The target is an ASCH domain-containing protein from Alteromonadales.

Target sequence: MQPLNNQTEIALLISDFNKETDQAISSLPAWYFCDNEIDANDCAQLVLQKVKTATTSSLYWFEHNNEALPQVGDLNIFTNWQGKPLGIIETTDVTITPYNEITAAYAALEGEGDKSLAYWNKVHWAYYQRELADTPFQCNKTMPLVCERFKLIFTAAHPLQTRATNEK

Starting nanobody sequence, numbered sequentially: QLQLVESGGGLVQPGGSLRLSCEASGFTSPPPFMGWYRQAPGKQRELVAFISSGGTKNYADSVKGRFTISRDNAKNTVYLQMNSLRPEDTAIYYCAAYYNKSMSLYDYWGKGTPVTVSS

Folding the sequences together gives this model.
């Protein structure tokens, strides 16, 4: 099975964004949420619905993967699990917080489940255990979390873009 | 304007100890996290230890039990007590602070203090 190549769709999304906003962006990072197909696709839909407006990775993830911290104004393409670009989000706030100090108000911004802190803790604890399993860092209740807030600023011409070719 | 200054590095024999200090200036409130990273020649920079403004501590597995991070918020200074040093601890040690400004999170870095562990 050959890997999917979404670079054409990513380039089209950037081109459409440039036309709409009168910009000349040549490339943007593209990634999916979470670490499995169901969660990645669910999170992407929550972002499209503007229910999910935050994402939280451990600082250990950034260090292990040599990734720069997010900054206000950063633009990112989010995708479904298969790498299909769905839209562009703009980072609006970044903080760093110990795991056990995450508030119910912040957890609700991630929009997952019933939006409760209890649900957030259950799924995020399990997620961080998987995220760090192959790293020299252990998941713990005081570990630093990078708390990123964002807004959806542009949506891809979704499967609906191809609907014009299906019309009579 | 915002500045981190490390001190306390040097040459030490295996099994010895060093205490690193990092004084932070220009911050209007304590940074939420401060910590130490290290980079050995030809290696990627790696996290050693973090401490929050509330005093919670985190360590890389390779240093647990040997290194202790601490913080004096009144002096805006973070310390790394390094005991039972090994040749593999040889690196340039960098102080880092994570601080919010204009709703962004910024990382600030010192210039580094070299630590050499050899006979």

All structures here are computed, so every effect on binding is a prediction rather than a measurement.

T56S shortens the binder's Thr56, a CDR2 residue resting against target Thr142. In this mutant, predicted binding is far stronger than in the starting design. Ser56 keeps the contact, while binder Leu105 in CDR3 gains target Leu69 and Val146. Losing the methyl group may let the nanobody settle more closely. This mutant becomes the parent.

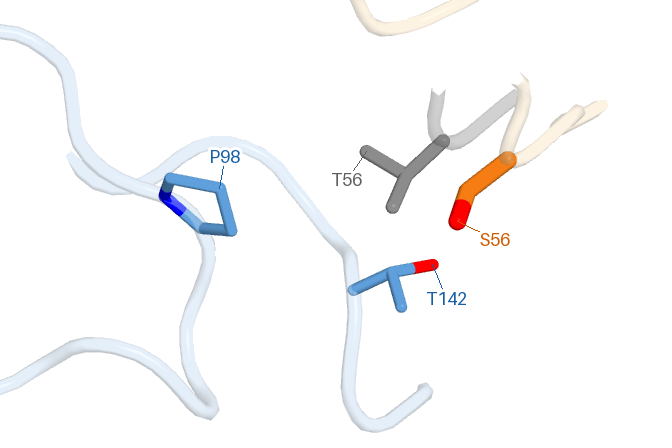
T56S, with the old side chain in gray, the new one in orange and target Pro98 and Thr142 in blue. Throughout, dashed lines are the polar contacts of just the one model drawn; the description keeps to bonds found in a majority of the models.

L105W enlarges the binder's Leu105, which touches target Leu69, Val94, Thr95, Ile96 and Val146 and shares a backbone hydrogen bond with Val94. Predicted target engagement is greatly reduced, and the parent is kept. The mutant has no reliable placement on the target, perhaps because an indole is too bulky for this largely nonpolar site.

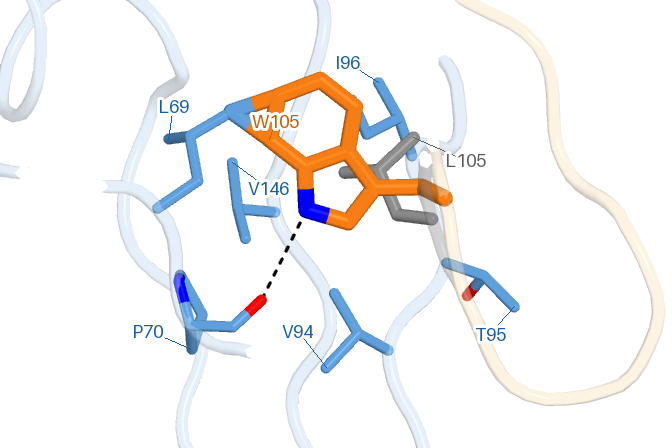
L105W among target Leu69, Val94, Ile96 and Val146.

Y98E puts an acid in place of the binder's CDR3 Tyr98, which lies against target Leu59, Leu69 and Ile96 and hydrogen-bonds to Glu63. According to the structural model, the mutation sharply decreases binding. No dependable complex emerges. A carboxylate probably suits neither the hydrophobic neighbors nor the like charge of Glu63.

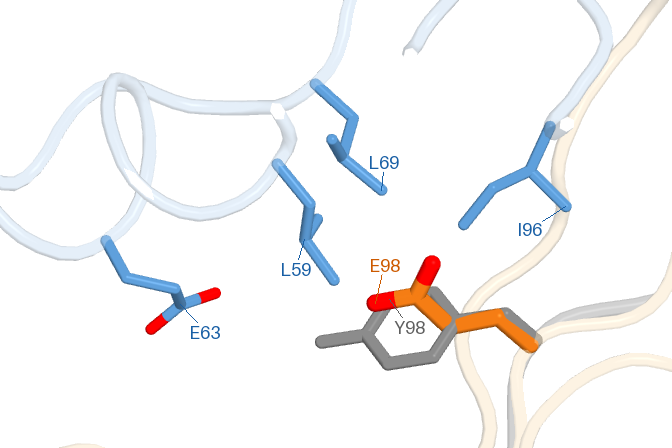
Y98E overlaid on the parent's pose, with target Leu59, Glu63, Leu69 and Ile96.

N58L replaces the binder's Asn58 in CDR2, a hydrogen-bond partner of target Asn140. In this mutant, the modeled association is much weaker than in the parent, and its geometry is uncertain. Leucine is similar in size but has no polar group, which suggests that the amide matters.

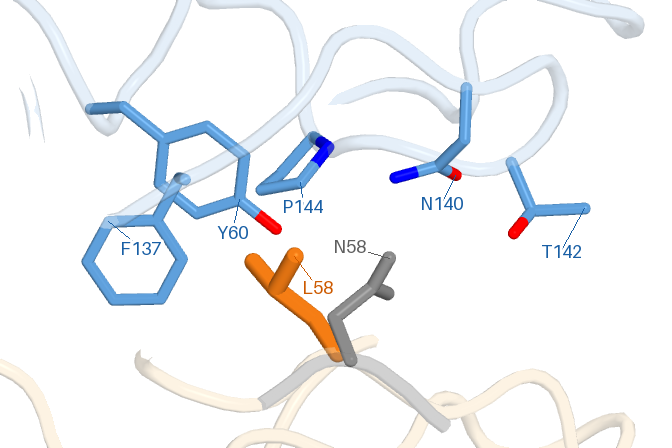
N58L overlaid on the parent's pose, near target Tyr60, Phe137 and Asn140.

L105Y introduces a phenol where the binder's Leu105 meets target Leu69, Val146 and the Val94 to Ile96 strand. Predicted engagement falls far below the parent's. Tyr105 adds hydrogen bonds to target Gln71 and the Pro70 backbone but gives up Thr95 and Val146, and binder Pro32 and Asp107 also lose contacts. As with tryptophan, a ring seems to spoil the fit, and the new polar bonds do not compensate.

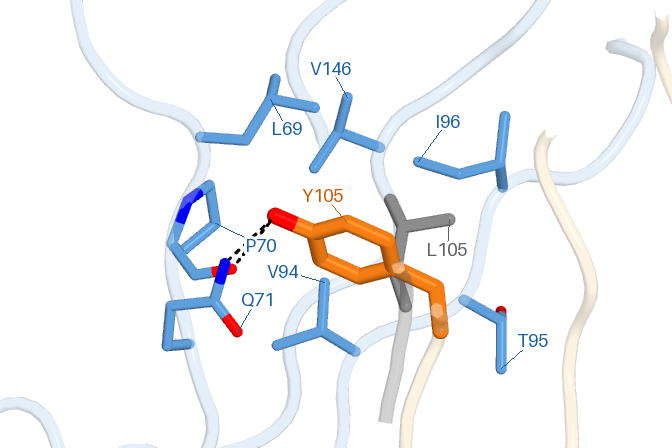
L105Y with target Leu69, Pro70, Gln71, Val94 and Ile96.

S104I alters the binder's Ser104, a CDR3 residue that only grazes target Val72 and Val94. In the model, the mutation decreases binding. Ile104 makes no closer contact with either valine, and neighboring Leu105 loses target Leu69. The branched side chain may disturb the loop without burying useful surface.

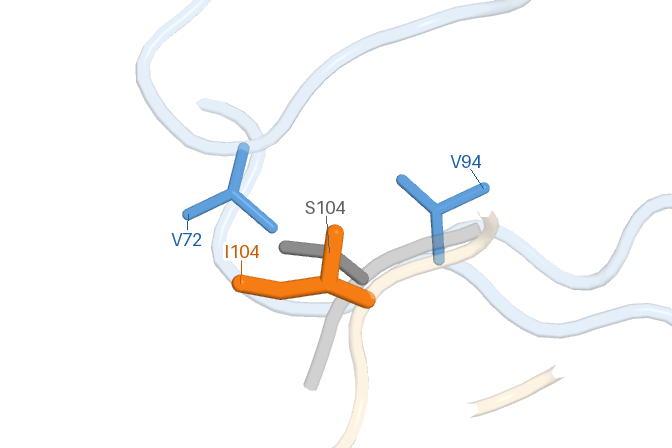
S104I beside target Val72 and Val94.

Y98G removes the binder side chain that spans target Leu59, Glu63, Leu69 and Ile96. The mutant is predicted to bind far more weakly than the parent and cannot be placed with confidence. Glycine probably leaves a gap over the hydrophobic patch and may also loosen CDR3.

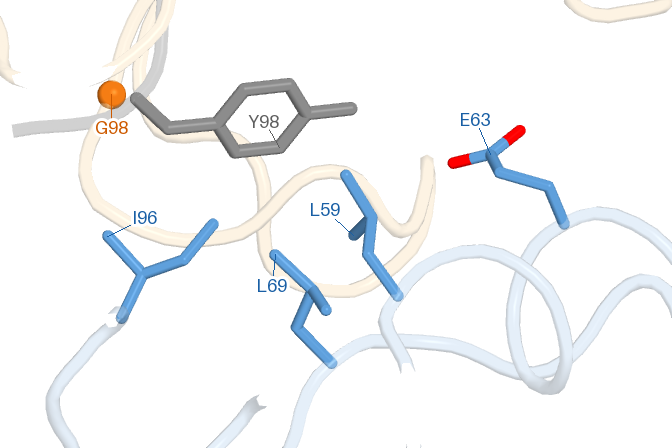
Y98G overlaid on the parent's pose, with target Leu59, Glu63, Leu69 and Ile96.

D107K reverses the charge of the binder's Asp107 in CDR3, which touches target Leu69. The computed effect is reduced engagement. Lys107 forms a salt bridge with target Glu63, and binder Lys57 and Asn58 gain contacts with target Thr142 and Met143. However, binder Asn100 and Leu105 lose their hydrogen bonds to the target backbone at Ile96 and Val94, and Leu105 leaves Thr95. The hold on that strand appears to be worth more than the salt bridge.

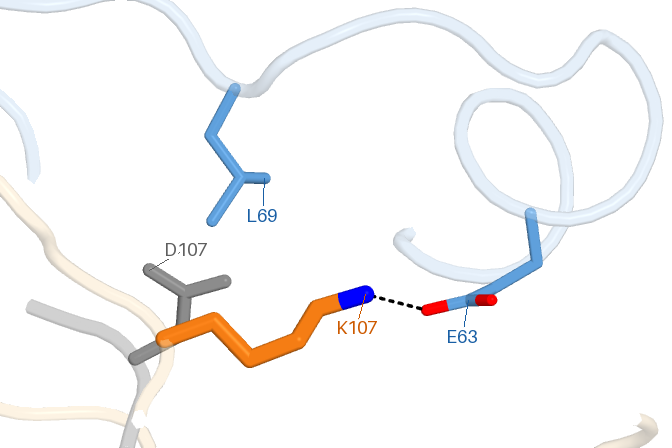
D107K with target Glu63 and Leu69.

N100Y enlarges the binder's Asn100, a CDR3 residue that contacts target Thr95 and hydrogen-bonds to the Ile96 backbone. According to the model, binding decreases steeply, with no well-defined bound arrangement. Tyrosine is probably too long to reproduce the small amide's bond to the strand.

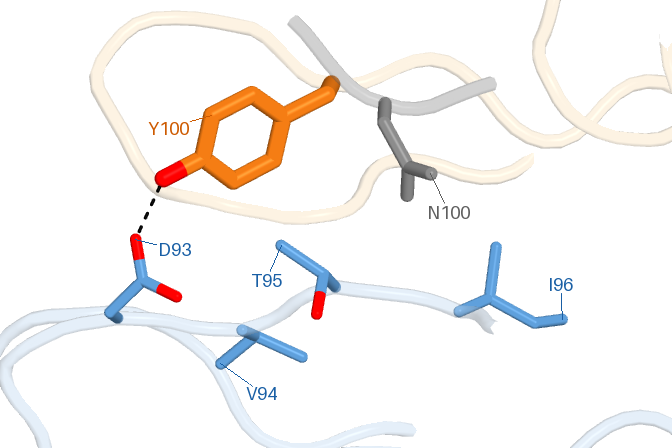
N100Y along target Asp93, Val94, Thr95 and Ile96.

F33W widens the ring of the binder's Phe33 in CDR1, which sits against target Ile96, Pro98 and Pro144. In this mutant, expected binding is far weaker than in the parent. Its position on the target is unresolved, but the space between these residues may be too tight for an indole.

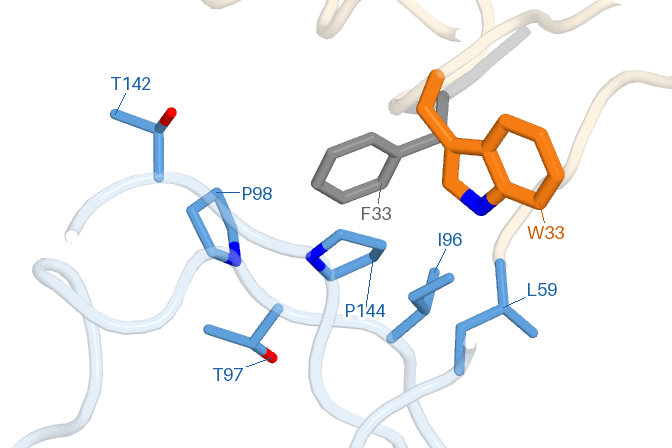
F33W overlaid on the parent's pose, near target Ile96, Pro98 and Pro144.

Y98M substitutes a flexible nonpolar chain for the binder ring that covers target Leu59, Leu69 and Ile96. Predicted engagement is greatly reduced, and no trustworthy complex results. Hydrophobic character alone is apparently not enough here.

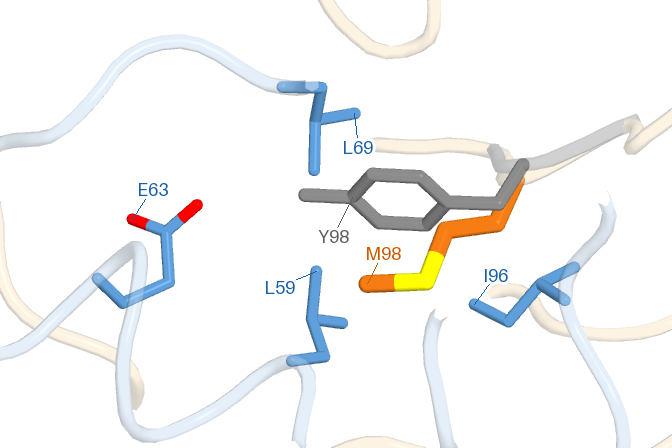
Y98M overlaid on the parent's pose, with target Leu59, Glu63, Leu69 and Ile96.

Y98F keeps that ring and removes only the hydroxyl that bonds to target Glu63. The model indicates a large decrease in binding and again gives no reliable placement. This implicates the hydroxyl, and the four substitutions together suggest that the site needs the whole phenol.

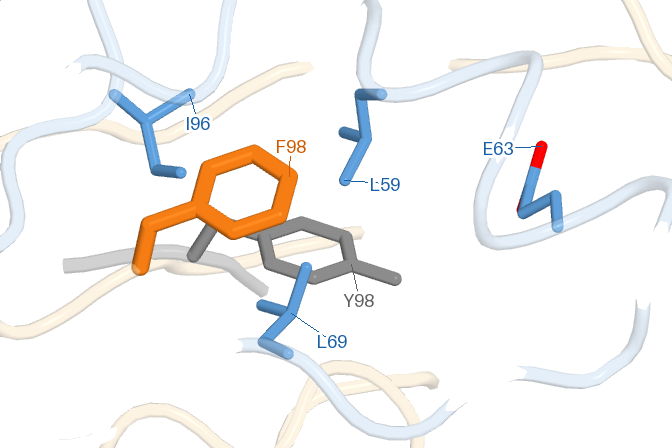
Y98F with target Leu59, Glu63, Leu69 and Ile96.

S104D adds a charge at the binder's Ser104, on the fringe of target Val72 and Val94. In this mutant, predicted binding is weaker than in the parent. Asp104 touches Val72 and hydrogen-bonds to its backbone, so the contacts do not explain the loss. Stripping water from the carboxylate is one possible cost.

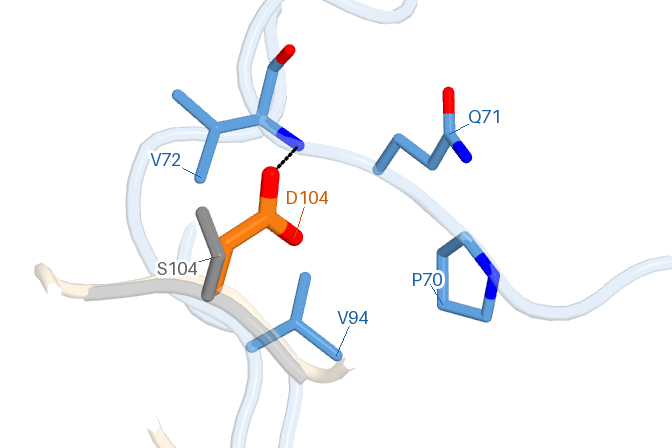
S104D near target Pro70, Gln71, Val72 and Val94.

D107F places an aromatic ring at the binder's Asp107, next to target Leu69. Modeled engagement drops sharply. Phe107 finds no stable partner. Binder Ser56 and Lys57 gain contacts with target Pro98, Glu101 and Thr142, but binder Phe50 loses target Leu59 and Pro144, and binder Asp61 loses target Pro136. As with lysine, these distant changes suggest that replacing the aspartate shifts how the nanobody sits.

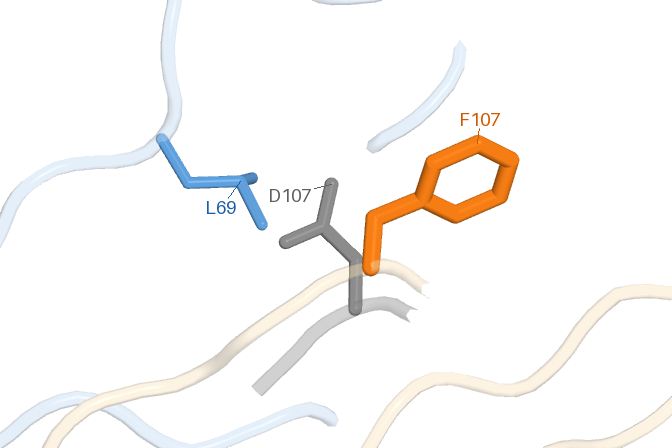
D107F beside target Leu69.

S104G removes the binder's serine side chain near target Val72 and Val94. According to the model, this decreases binding. Contact with both valines stays marginal and offers no explanation. Since isoleucine and aspartate also fall short, serine may help by supporting the loop's shape.

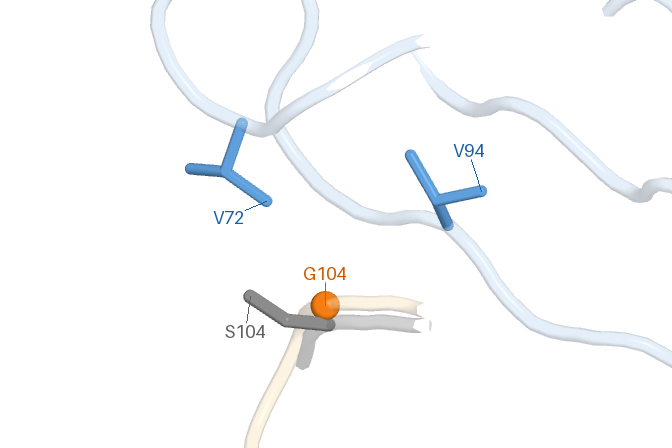
S104G beside target Val72 and Val94.

N58T exchanges the binder amide that bonds to target Asn140 for a shorter, hydroxyl-bearing side chain. The mutant is predicted to bind far more weakly than the parent, with no settled orientation. Taken with N58L, this suggests that both the reach and the polarity of asparagine matter.

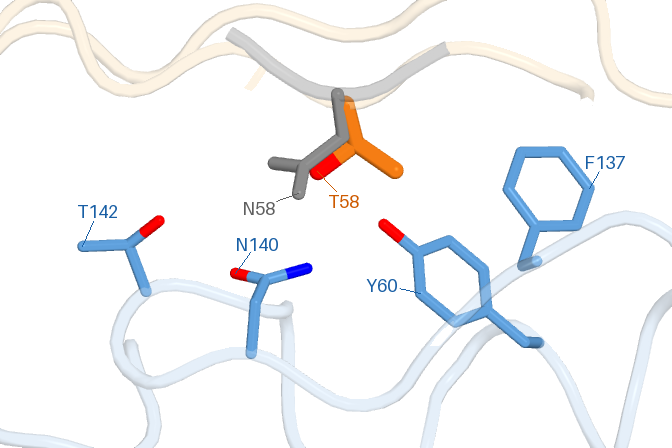
N58T overlaid on the parent's pose, near target Tyr60, Phe137 and Asn140.

P32E replaces the binder's Pro32 in CDR1, which leans on target Ile96. Predicted engagement is improved relative to the parent. Glu32 keeps that contact and gains no salt bridge, so the contacts leave the gain unexplained, although a less constrained backbone could contribute. T56S+P32E becomes the parent.

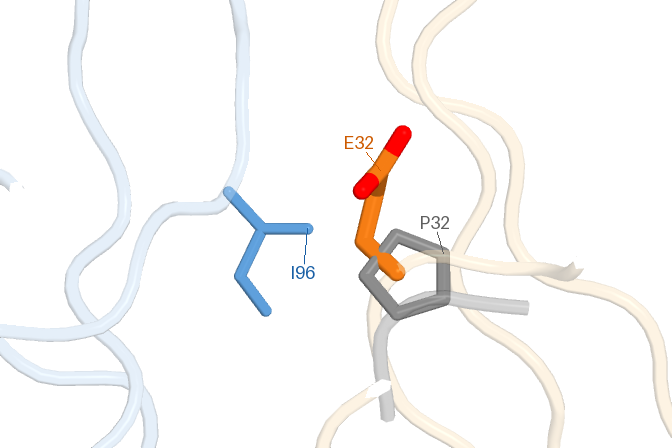
P32E beside target Ile96.

F50M swaps the binder's CDR2 Phe50, which touches target Leu59, for a slimmer side chain. According to the structural model, the mutation increases binding, and it is retained. Met50 only brushes Leu59, so added contact is not the explanation. Removing the rigid ring may give neighboring residues room to fit.

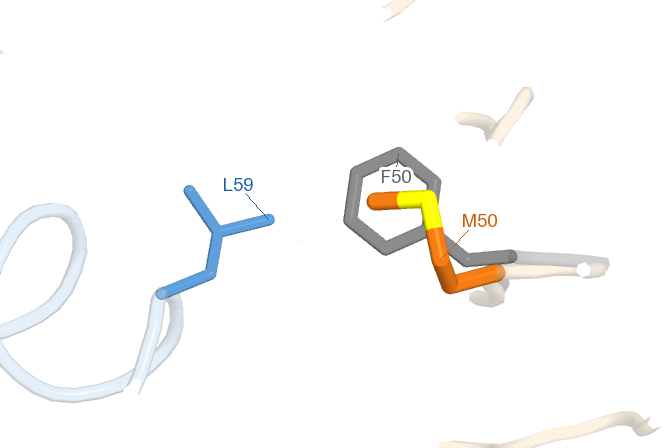
F50M beside target Leu59.

The best design overall is P32E+F50M+T56S, which has a confidently modeled interface and is predicted to bind far better than the starting nanobody.

Final sequence: QLQLVESGGGLVQPGGSLRLSCEASGFTSPPEFMGWYRQAPGKQRELVAMISSGGSKNYADSVKGRFTISRDNAKNTVYLQMNSLRPEDTAIYYCAAYYNKSMSLYDYWGKGTPVTVSS

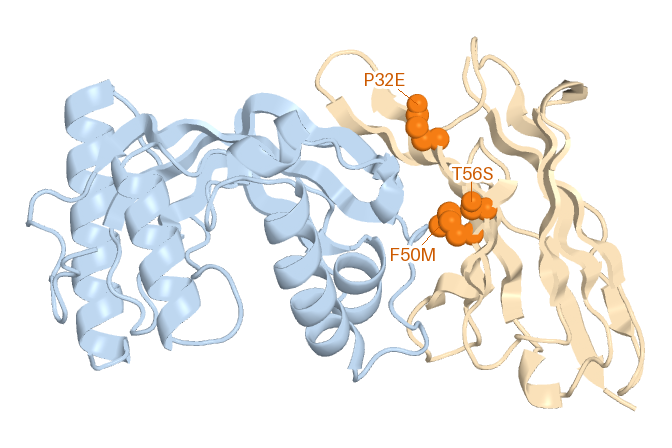
The final complex, with the target in pale blue, the binder in pale orange and the side chains of P32E+F50M+T56S as orange spheres.

The predictions favor a binder whose CDR3 follows the target strand from Asp93 to Ile96. Binder Met103 and Leu105 pair with the backbone of target Val94, and the small amide of binder Asn100 reaches the backbone of target Ile96. The surrounding nonpolar surface is best served by leucine at binder position 105, phenylalanine at 33 and tyrosine at 98, although that tyrosine's hydrogen bond to target Glu63 is not seen in the final model. Binder Asn58 supplies an amide for target Asn140. Framework residues Tyr37, Leu47, Ala60 and Asp61 add contacts whose importance is untested.

Elsewhere on the binder, the models prefer serine at 56 and 104, glutamate at 32, methionine at 50 and aspartate at 107. They disfavor new or larger aromatic rings at 33, 100, 105 and 107, every tested replacement of Tyr98 or Asn58, and polar bonds gained at the expense of the fit along the target strand.